Designing a nanobody against the antidote protein HigA

How does a binder cover a surface where acidic side chains lie beside greasy ones? Burying a carboxylate is costly unless a polar partner replaces its water, while nonpolar groups need a close fit. This site on HigA, an addiction module antidote protein from Capnocytophaga, poses both problems.

Target sequence: MARKKLTPFIATTPGEVLKDELIERGLTVTELSSFMGIAPSYIDDIINAKNSIDASIALSLEKALEIPAIFWLNLQSQYDLDSRNIKQKQSIEERDLVLCE

Starting nanobody: EVQLVESGGGLVQAGESLRLSCAASGSIGKIYVAGWYRQPPGKQREGVAAILSRGKTNYAESVKGRFAISKANAKNTVYLQMNSLRPEDTAVYYCKVLAGADQYWGQGTQVTVSS

In silico complex, binder last:
Amino acid sequence: MARKKLTPFIATTPGEVLKDELIERGLTVTELSSFMGIAPSYIDDIINAKNSIDASIALSLEKALEIPAIFWLNLQSQYDLDSRNIKQKQSIEERDLVLCE
Amino acid sequence: EVQLVESGGGLVQAGESLRLSCAASGSIGKIYVAGWYRQPPGKQREGVAAILSRGKTNYAESVKGRFAISKANAKNTVYLQMNSLRPEDTAVYYCKVLAGADQYWGQGTQVTVSS
Repeated sequence: MARKKLTPFIATTPGEVLKDELIERGLTVTELSSFMGIAPSYIDDIINAKNSIDASIALSLEKALEIPAIFWLNLQSQYDLDSRNIKQKQSIEERDLVLCE
Repeated sequence: EVQLVESGGGLVQAGESLRLSCAASGSIGKIYVAGWYRQPPGKQREGVAAILSRGKTNYAESVKGRFAISKANAKNTVYLQMNSLRPEDTAVYYCKVLAGADQYWGQGTQVTVSS
């Protein structure tokens, strides 16, 4: 009977968290990338949400920043879920007349 | 043990304001992201607002311009200023904090807005 009311979720990117952490530590992208043994552009792409954080990157971030790899993986998973839900809810709201429950 | 304690909820009339607080007790560690979610009666929990460690804020479209999230780092406390409240803002409001290696949820505070 009643159509389930859909509302937007908030998505926070793992890259936003990483960027803030680097700034608060006074650590540059270049310094971090050198420690991790990867190109600085790879870290820039994570910060700009062009790349995901996978297990390899999460383990390297743990080693570099002493923040557990599972933290990064969970943050990435939550971002992916929230982003999908936001897009899905926005598309539904654009098609449907607004009904409040 | 770490606990998040929400306060500031209550019953108000449409158009009025409330300010929610979420204070961490114990040693929660560094807070990377803090925010508010809400669960309206009979509906799914939804995100309301988030604030990152350097102060960037994100808001649900339905609350932009009316709600403001803020924090006091020295007190490990997150606030949600809710202005121009509407009956559809009625919900249990939950604080969520990403800190240390974990995420934490508060127990919730009821906000009821009557027309």

Every structure and binding verdict here comes from computation, not experiment. Numbering runs sequentially along each chain, with no antibody scheme. Each mutant is made from and compared with the working design, initially the starting nanobody.

1. The binder's R54, in CDR2, lies against target D20, I23 and E24, and its backbone hydrogen-bonds to D20. If R54N is the only difference, does binding stay the same? No, it is predicted to fall sharply. No reliable pose emerges, but short, polar asparagine plausibly cannot replace the packing of arginine's long stem.

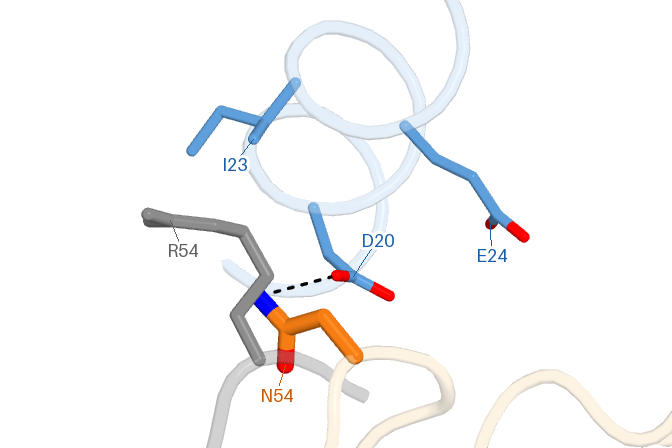
R54N is shown with the old side chain in gray, the new one in orange, and target D20, I23 and E24 in blue. The close-ups each come from a single predicted structure, whose polar contacts are dashed; a bond that most other predictions lack is treated as absent in the text.

2. Binder A50 in CDR2 grazes target I10 and T12, and G100 in CDR3 grazes target F71. Are A50P and G100Q, together with R54K, favourable or unfavourable? Unfavourable, by prediction. The mutant cannot be placed with confidence, and no single edit can be blamed.

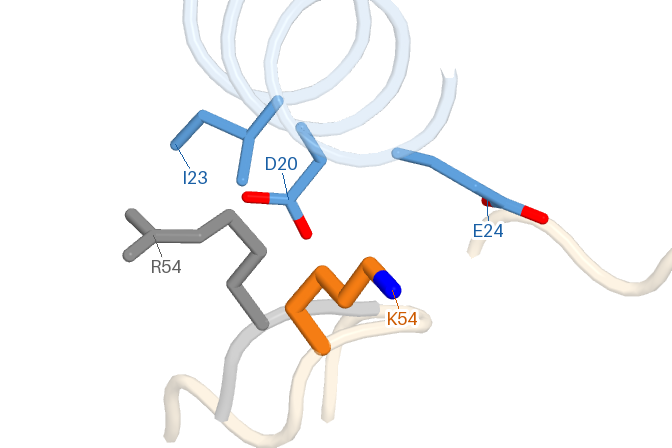
R54K is shown beside target D20, I23 and E24.

3. Binder Y32 in CDR1 rests on target V17, I67 and F71, and L52 in CDR2 on target T12 and E16. A quick check on Y32K, L52T and G100F: gain, loss or wash? A predicted loss. The pose is uncertain, though removing a ring from a nonpolar patch may contribute.

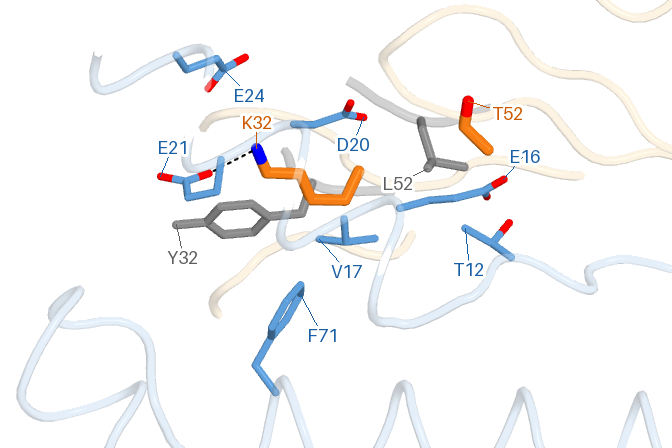
Y32K and L52T are shown with target T12, E16, V17 and F71.

4. Y32N replaces that same ring, while N58Y enlarges a CDR2 residue that skims target I10, A11, T12 and E16. Is binding tightened or loosened? Greatly loosened, by the look of the model, which offers no dependable pose. Lost Y32 packing is again a suspect, as is crowding at binder position 58.

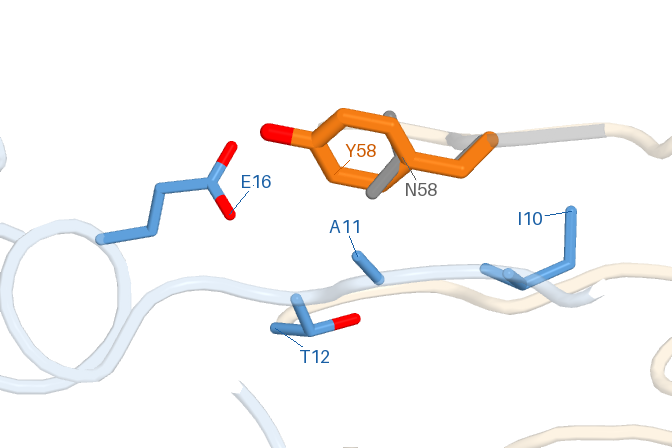
N58Y is overlaid on the earlier pose, near target I10, A11, T12 and E16.

5. In CDR1, K30 forms salt bridges with target E21 and E24, and V33 touches target T12. Do K30Q and V33I render the binder less effective? Yes, far less, the prediction says. The new contacts are unresolved; glutamine cannot form salt bridges, but the larger isoleucine could also matter.

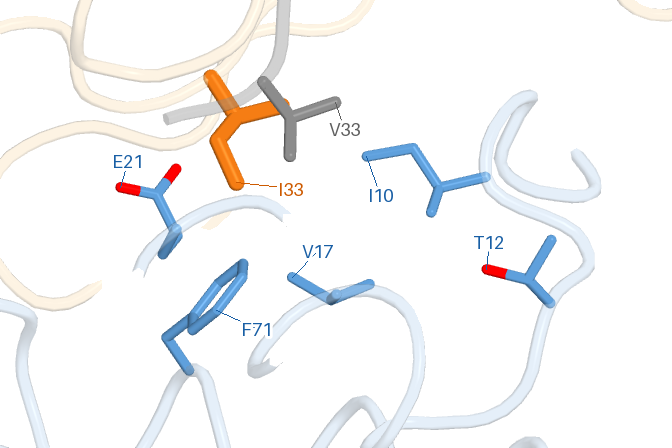
V33I is shown among target I10, T12, V17, E21 and F71.

6. A50P, L52I and R54Y all alter CDR2, where the original residues face the target from I10 to E24. With only these differences, does binding stay the same? No, it is expected to decrease. Without a trustworthy pose the cause stays open, and the starting nanobody remains the working design.

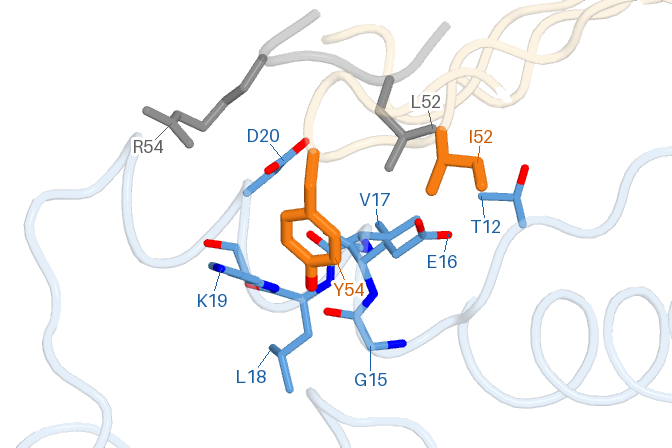
R54Y and L52I are overlaid on the earlier pose, near target T12, E16, K19 and D20.

7. Binder S53 in CDR2 hydrogen-bonds to target E24. Is S53R favourable or unfavourable? Favourable in the model, and it enters the working design. Arginine pairs with target E21 and E24, and its backbone bonds to D20. Binder N58 gains a hydrogen bond to target E16, while binder K30 loses its salt bridges. The benefit may therefore come from rearranged contacts as much as added charge.

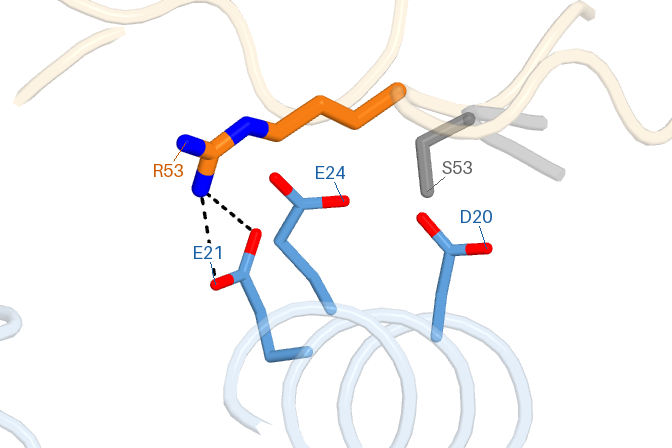
S53R is shown with target D20, E21 and E24.

8. Binder L52 now leans on target E16 and D20. Is L52K a gain, a loss or a wash? A computed gain, which is carried forward. The pose shifts, and lysine lies along target T12 and E16, forming a salt bridge with E16 and a hydrogen bond to the A11 backbone. Binder K30 recovers its salt bridges, although some other contacts lapse. This spot seems to suit a side chain that both packs and donates a hydrogen bond.

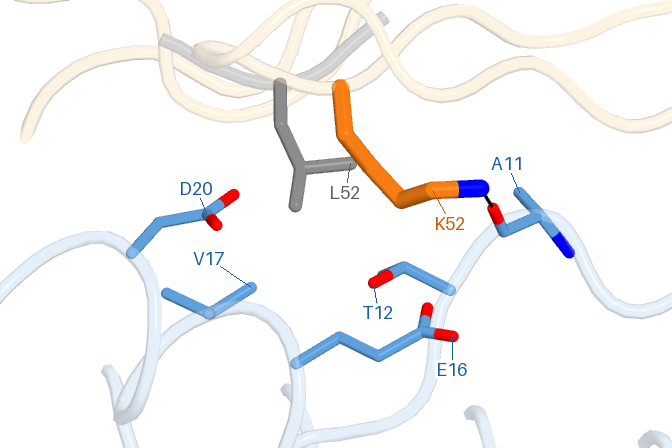
L52K is shown with target A11, T12, E16 and D20.

9. Binder L98 in CDR3 sits against target F71 and L75. Does L98F tighten or loosen binding? Seemingly neither, as modelled, so leucine stays. The ring also reaches target N74 and Q78, a reminder that wider contact need not improve a design.

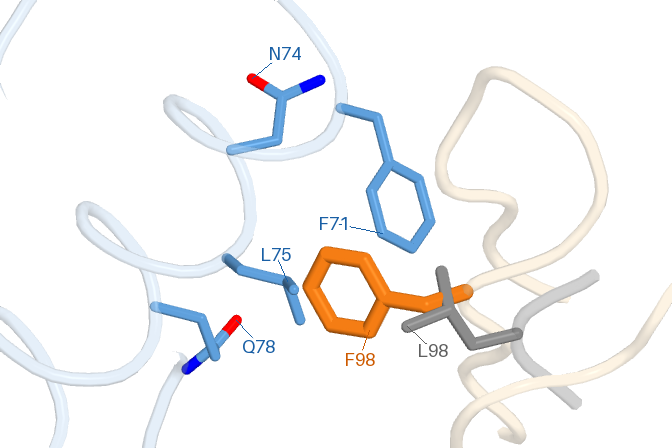
L98F is shown with target F71, N74, L75 and Q78.

10. In CDR2, A50 now touches target A11, and K56 pairs with target E16. Do A50G and K56H, along with L98Y, make the binder less effective? Yes, much less, by prediction. G50 makes only faint contact, H56 finds no steady partner, and Y98 meets target A11 instead of F71 and L75. Binder K52 also loses its bond to the target backbone, suggesting broad disruption.

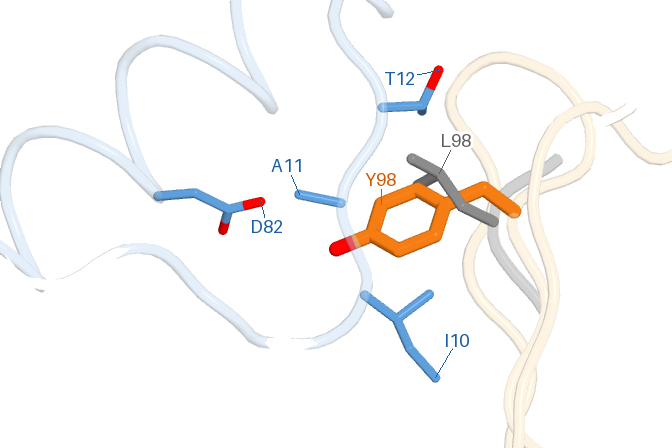
L98Y is shown near target I10, A11, T12 and D82, with the old binder overlaid on the new pose.

11. Binder Y32 covers target V17 and F71, while binder R53 and R54 form salt bridges with target E24 and D20, respectively. Would binding be unchanged by Y32L, R53E and R54I? No, it is predicted to drop steeply. No pose is convincing, but repulsion between the new glutamate and the target's acids is a plausible contributor.

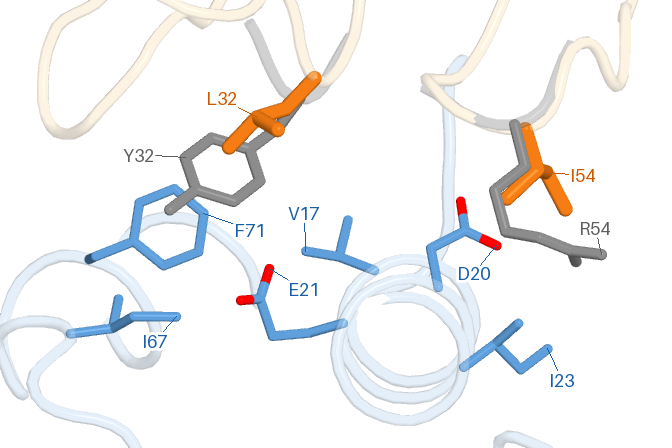
R54I and Y32L are overlaid on the earlier pose, near target V17, D20, I23, I67 and F71.

12. Binder R53 still pairs with target E24. Is the reversal R53S favourable or unfavourable? Favourable, as computed, so the working design becomes the start plus L52K. Serine hydrogen-bonds to target E24, and binder Y32, R54 and A101 regain packing on target I67, E24 and P68, respectively. Arginine's earlier advantage apparently depends on context and disappears with lysine next door.

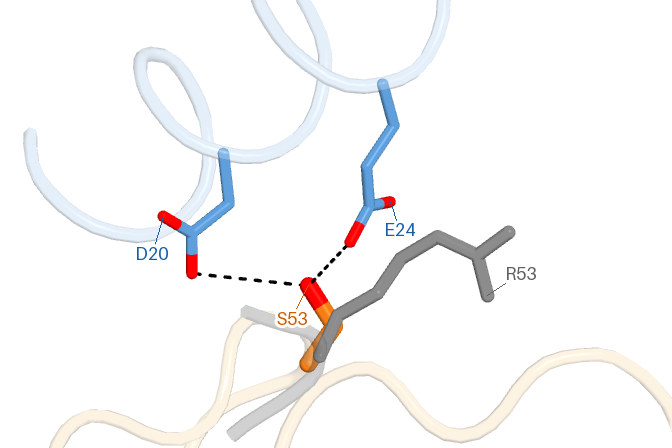
R53S is shown with target D20 and E24.

13. In CDR3, G100 brushes target F71 and A101 rests on target P68. What of G100R with A101V: gain, loss or wash? A predicted gain, and both are kept. In a shifted pose, R100 pairs with target E21 and lies on I67, though close to the target's like-charged R25. V101 keeps the P68 contact, while binder K30 trades target E21 for D20. Either edit could be responsible.

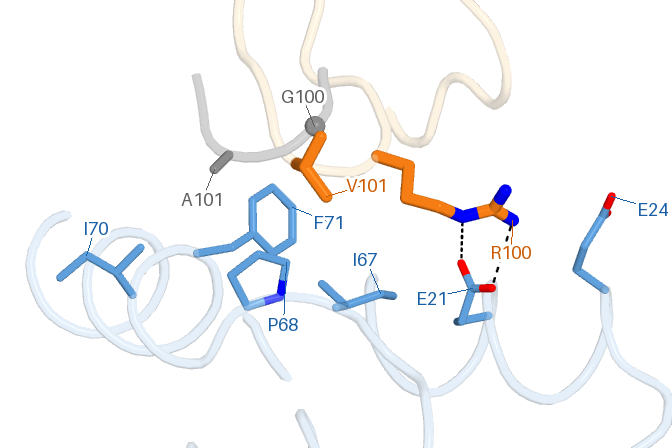
A101V and G100R are shown with target E21, I67, P68 and F71.

14. Binder K52 and R100 pair with target E16 and E21, respectively, and binder L98 touches target F71 and L75. With K52Y, L98F and R100G, is binding tightened or loosened? Tightened, by the look of the model, and all three join the working design. Y52 hydrogen-bonds to the target backbone at A11 and T13 and lies over E16 and V17. F98 adds target N74 and Q78, G100 makes little contact, and binder K30 regains target E21. Since L98F alone looks neutral earlier, tyrosine is an appealing explanation, but removing arginine from beside target R25 may also help.

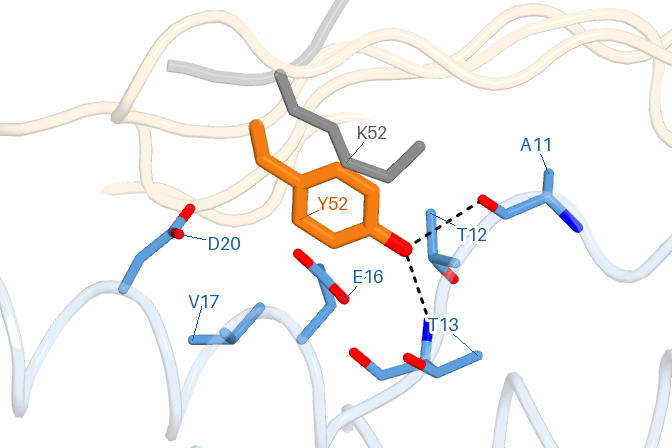
K52Y is shown with target A11, T13, E16 and V17.

15. Binder R54 stretches across target D20, I23 and E24. Does R54L render the binder less effective? No, it is predicted to be about equally effective, and arginine stays. Leucine covers the same residues, and its backbone bonds to target D20. Set beside R54N, this suggests that packing matters more here than charge.

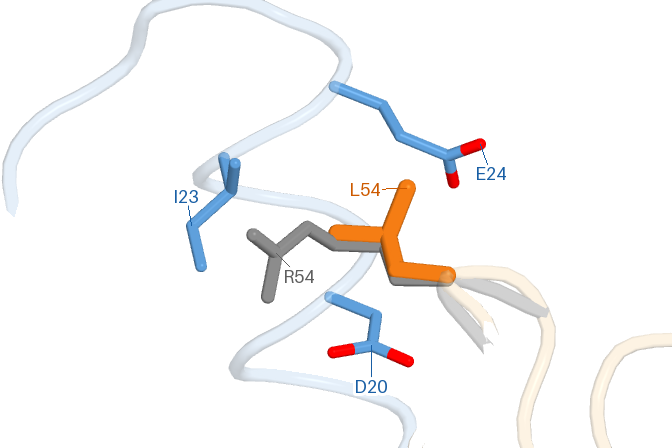
R54L is shown with target D20, I23 and E24.

16. In CDR3, K96 hydrogen-bonds to target Q78, and D102 scarcely reaches target F71. If K96R and D102Y are the only differences, does binding hold steady? No, computed binding decreases, and neither is kept. R96 retains the bond and Y102 remains peripheral, so the contacts do not explain the decline.

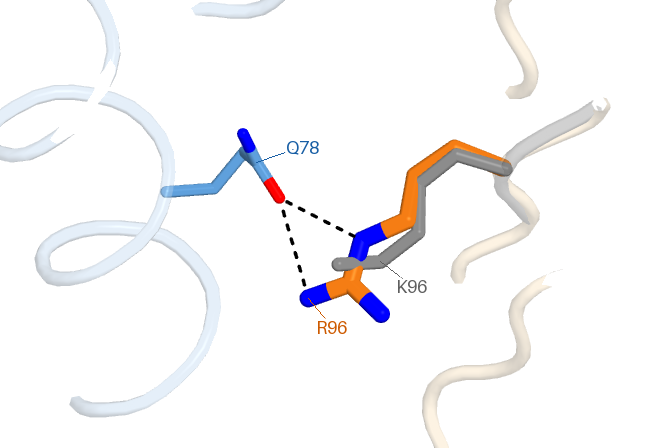
K96R is shown with target Q78.

17. Binder K56 lies against target E16 and forms a salt bridge with it. Is K56Y favourable or unfavourable? Neither; it looks neutral in the prediction, and lysine stays. Tyrosine keeps the packing without the charge, so that salt bridge appears dispensable.

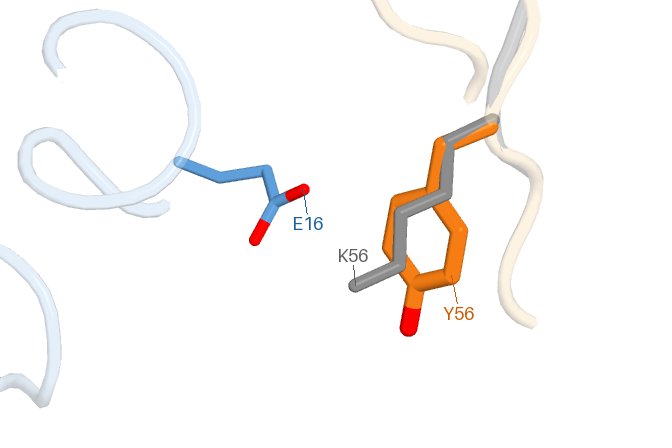
K56Y is shown with target E16.

The best design overall is mutant 14, which differs from the start by L52Y, L98F and A101V. It is predicted to bind far better than the starting nanobody, with a confidently modelled interface.

Final sequence: EVQLVESGGGLVQAGESLRLSCAASGSIGKIYVAGWYRQPPGKQREGVAAIYSRGKTNYAESVKGRFAISKANAKNTVYLQMNSLRPEDTAVYYCKVFAGVDQYWGQGTQVTVSS

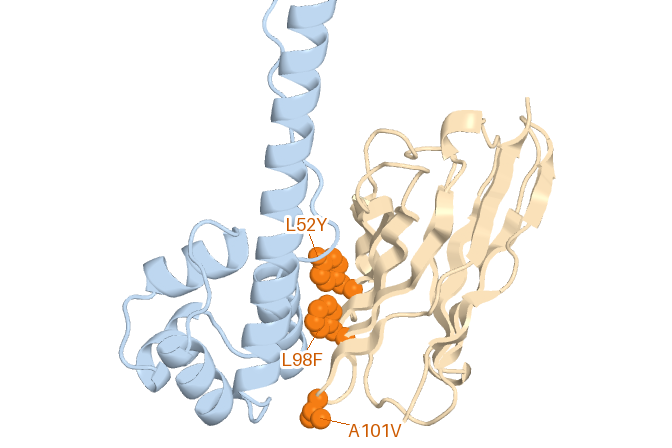
The final complex shows the target in pale blue and the binder in pale orange, with side chains that differ from the start as orange spheres.

The predictions favor a binder that meets the target's acids with well-placed partners and covers the nonpolar surface beside them. In CDR1, that means a positive K30 facing target E21 and E24, and an aromatic Y32 over target V17, I67 and F71, although neither is edited alone. In CDR2, position 52 does best with a side chain that packs on target E16 and hydrogen-bonds to the nearby backbone. Serine suffices at 53, position 54 accepts the hydrocarbon of arginine or leucine, and 56 takes lysine or tyrosine. In CDR3, leucine or phenylalanine at 98 covers target F71 and L75, and V101 rests on target P68.

The clearest thing to avoid is short, polar asparagine at binder position 54. Combinations that remove K30 or Y32, or put proline or glycine at 50, also fare poorly in the predictions. Extra positive charge is no dependable recipe, even against so acidic a site.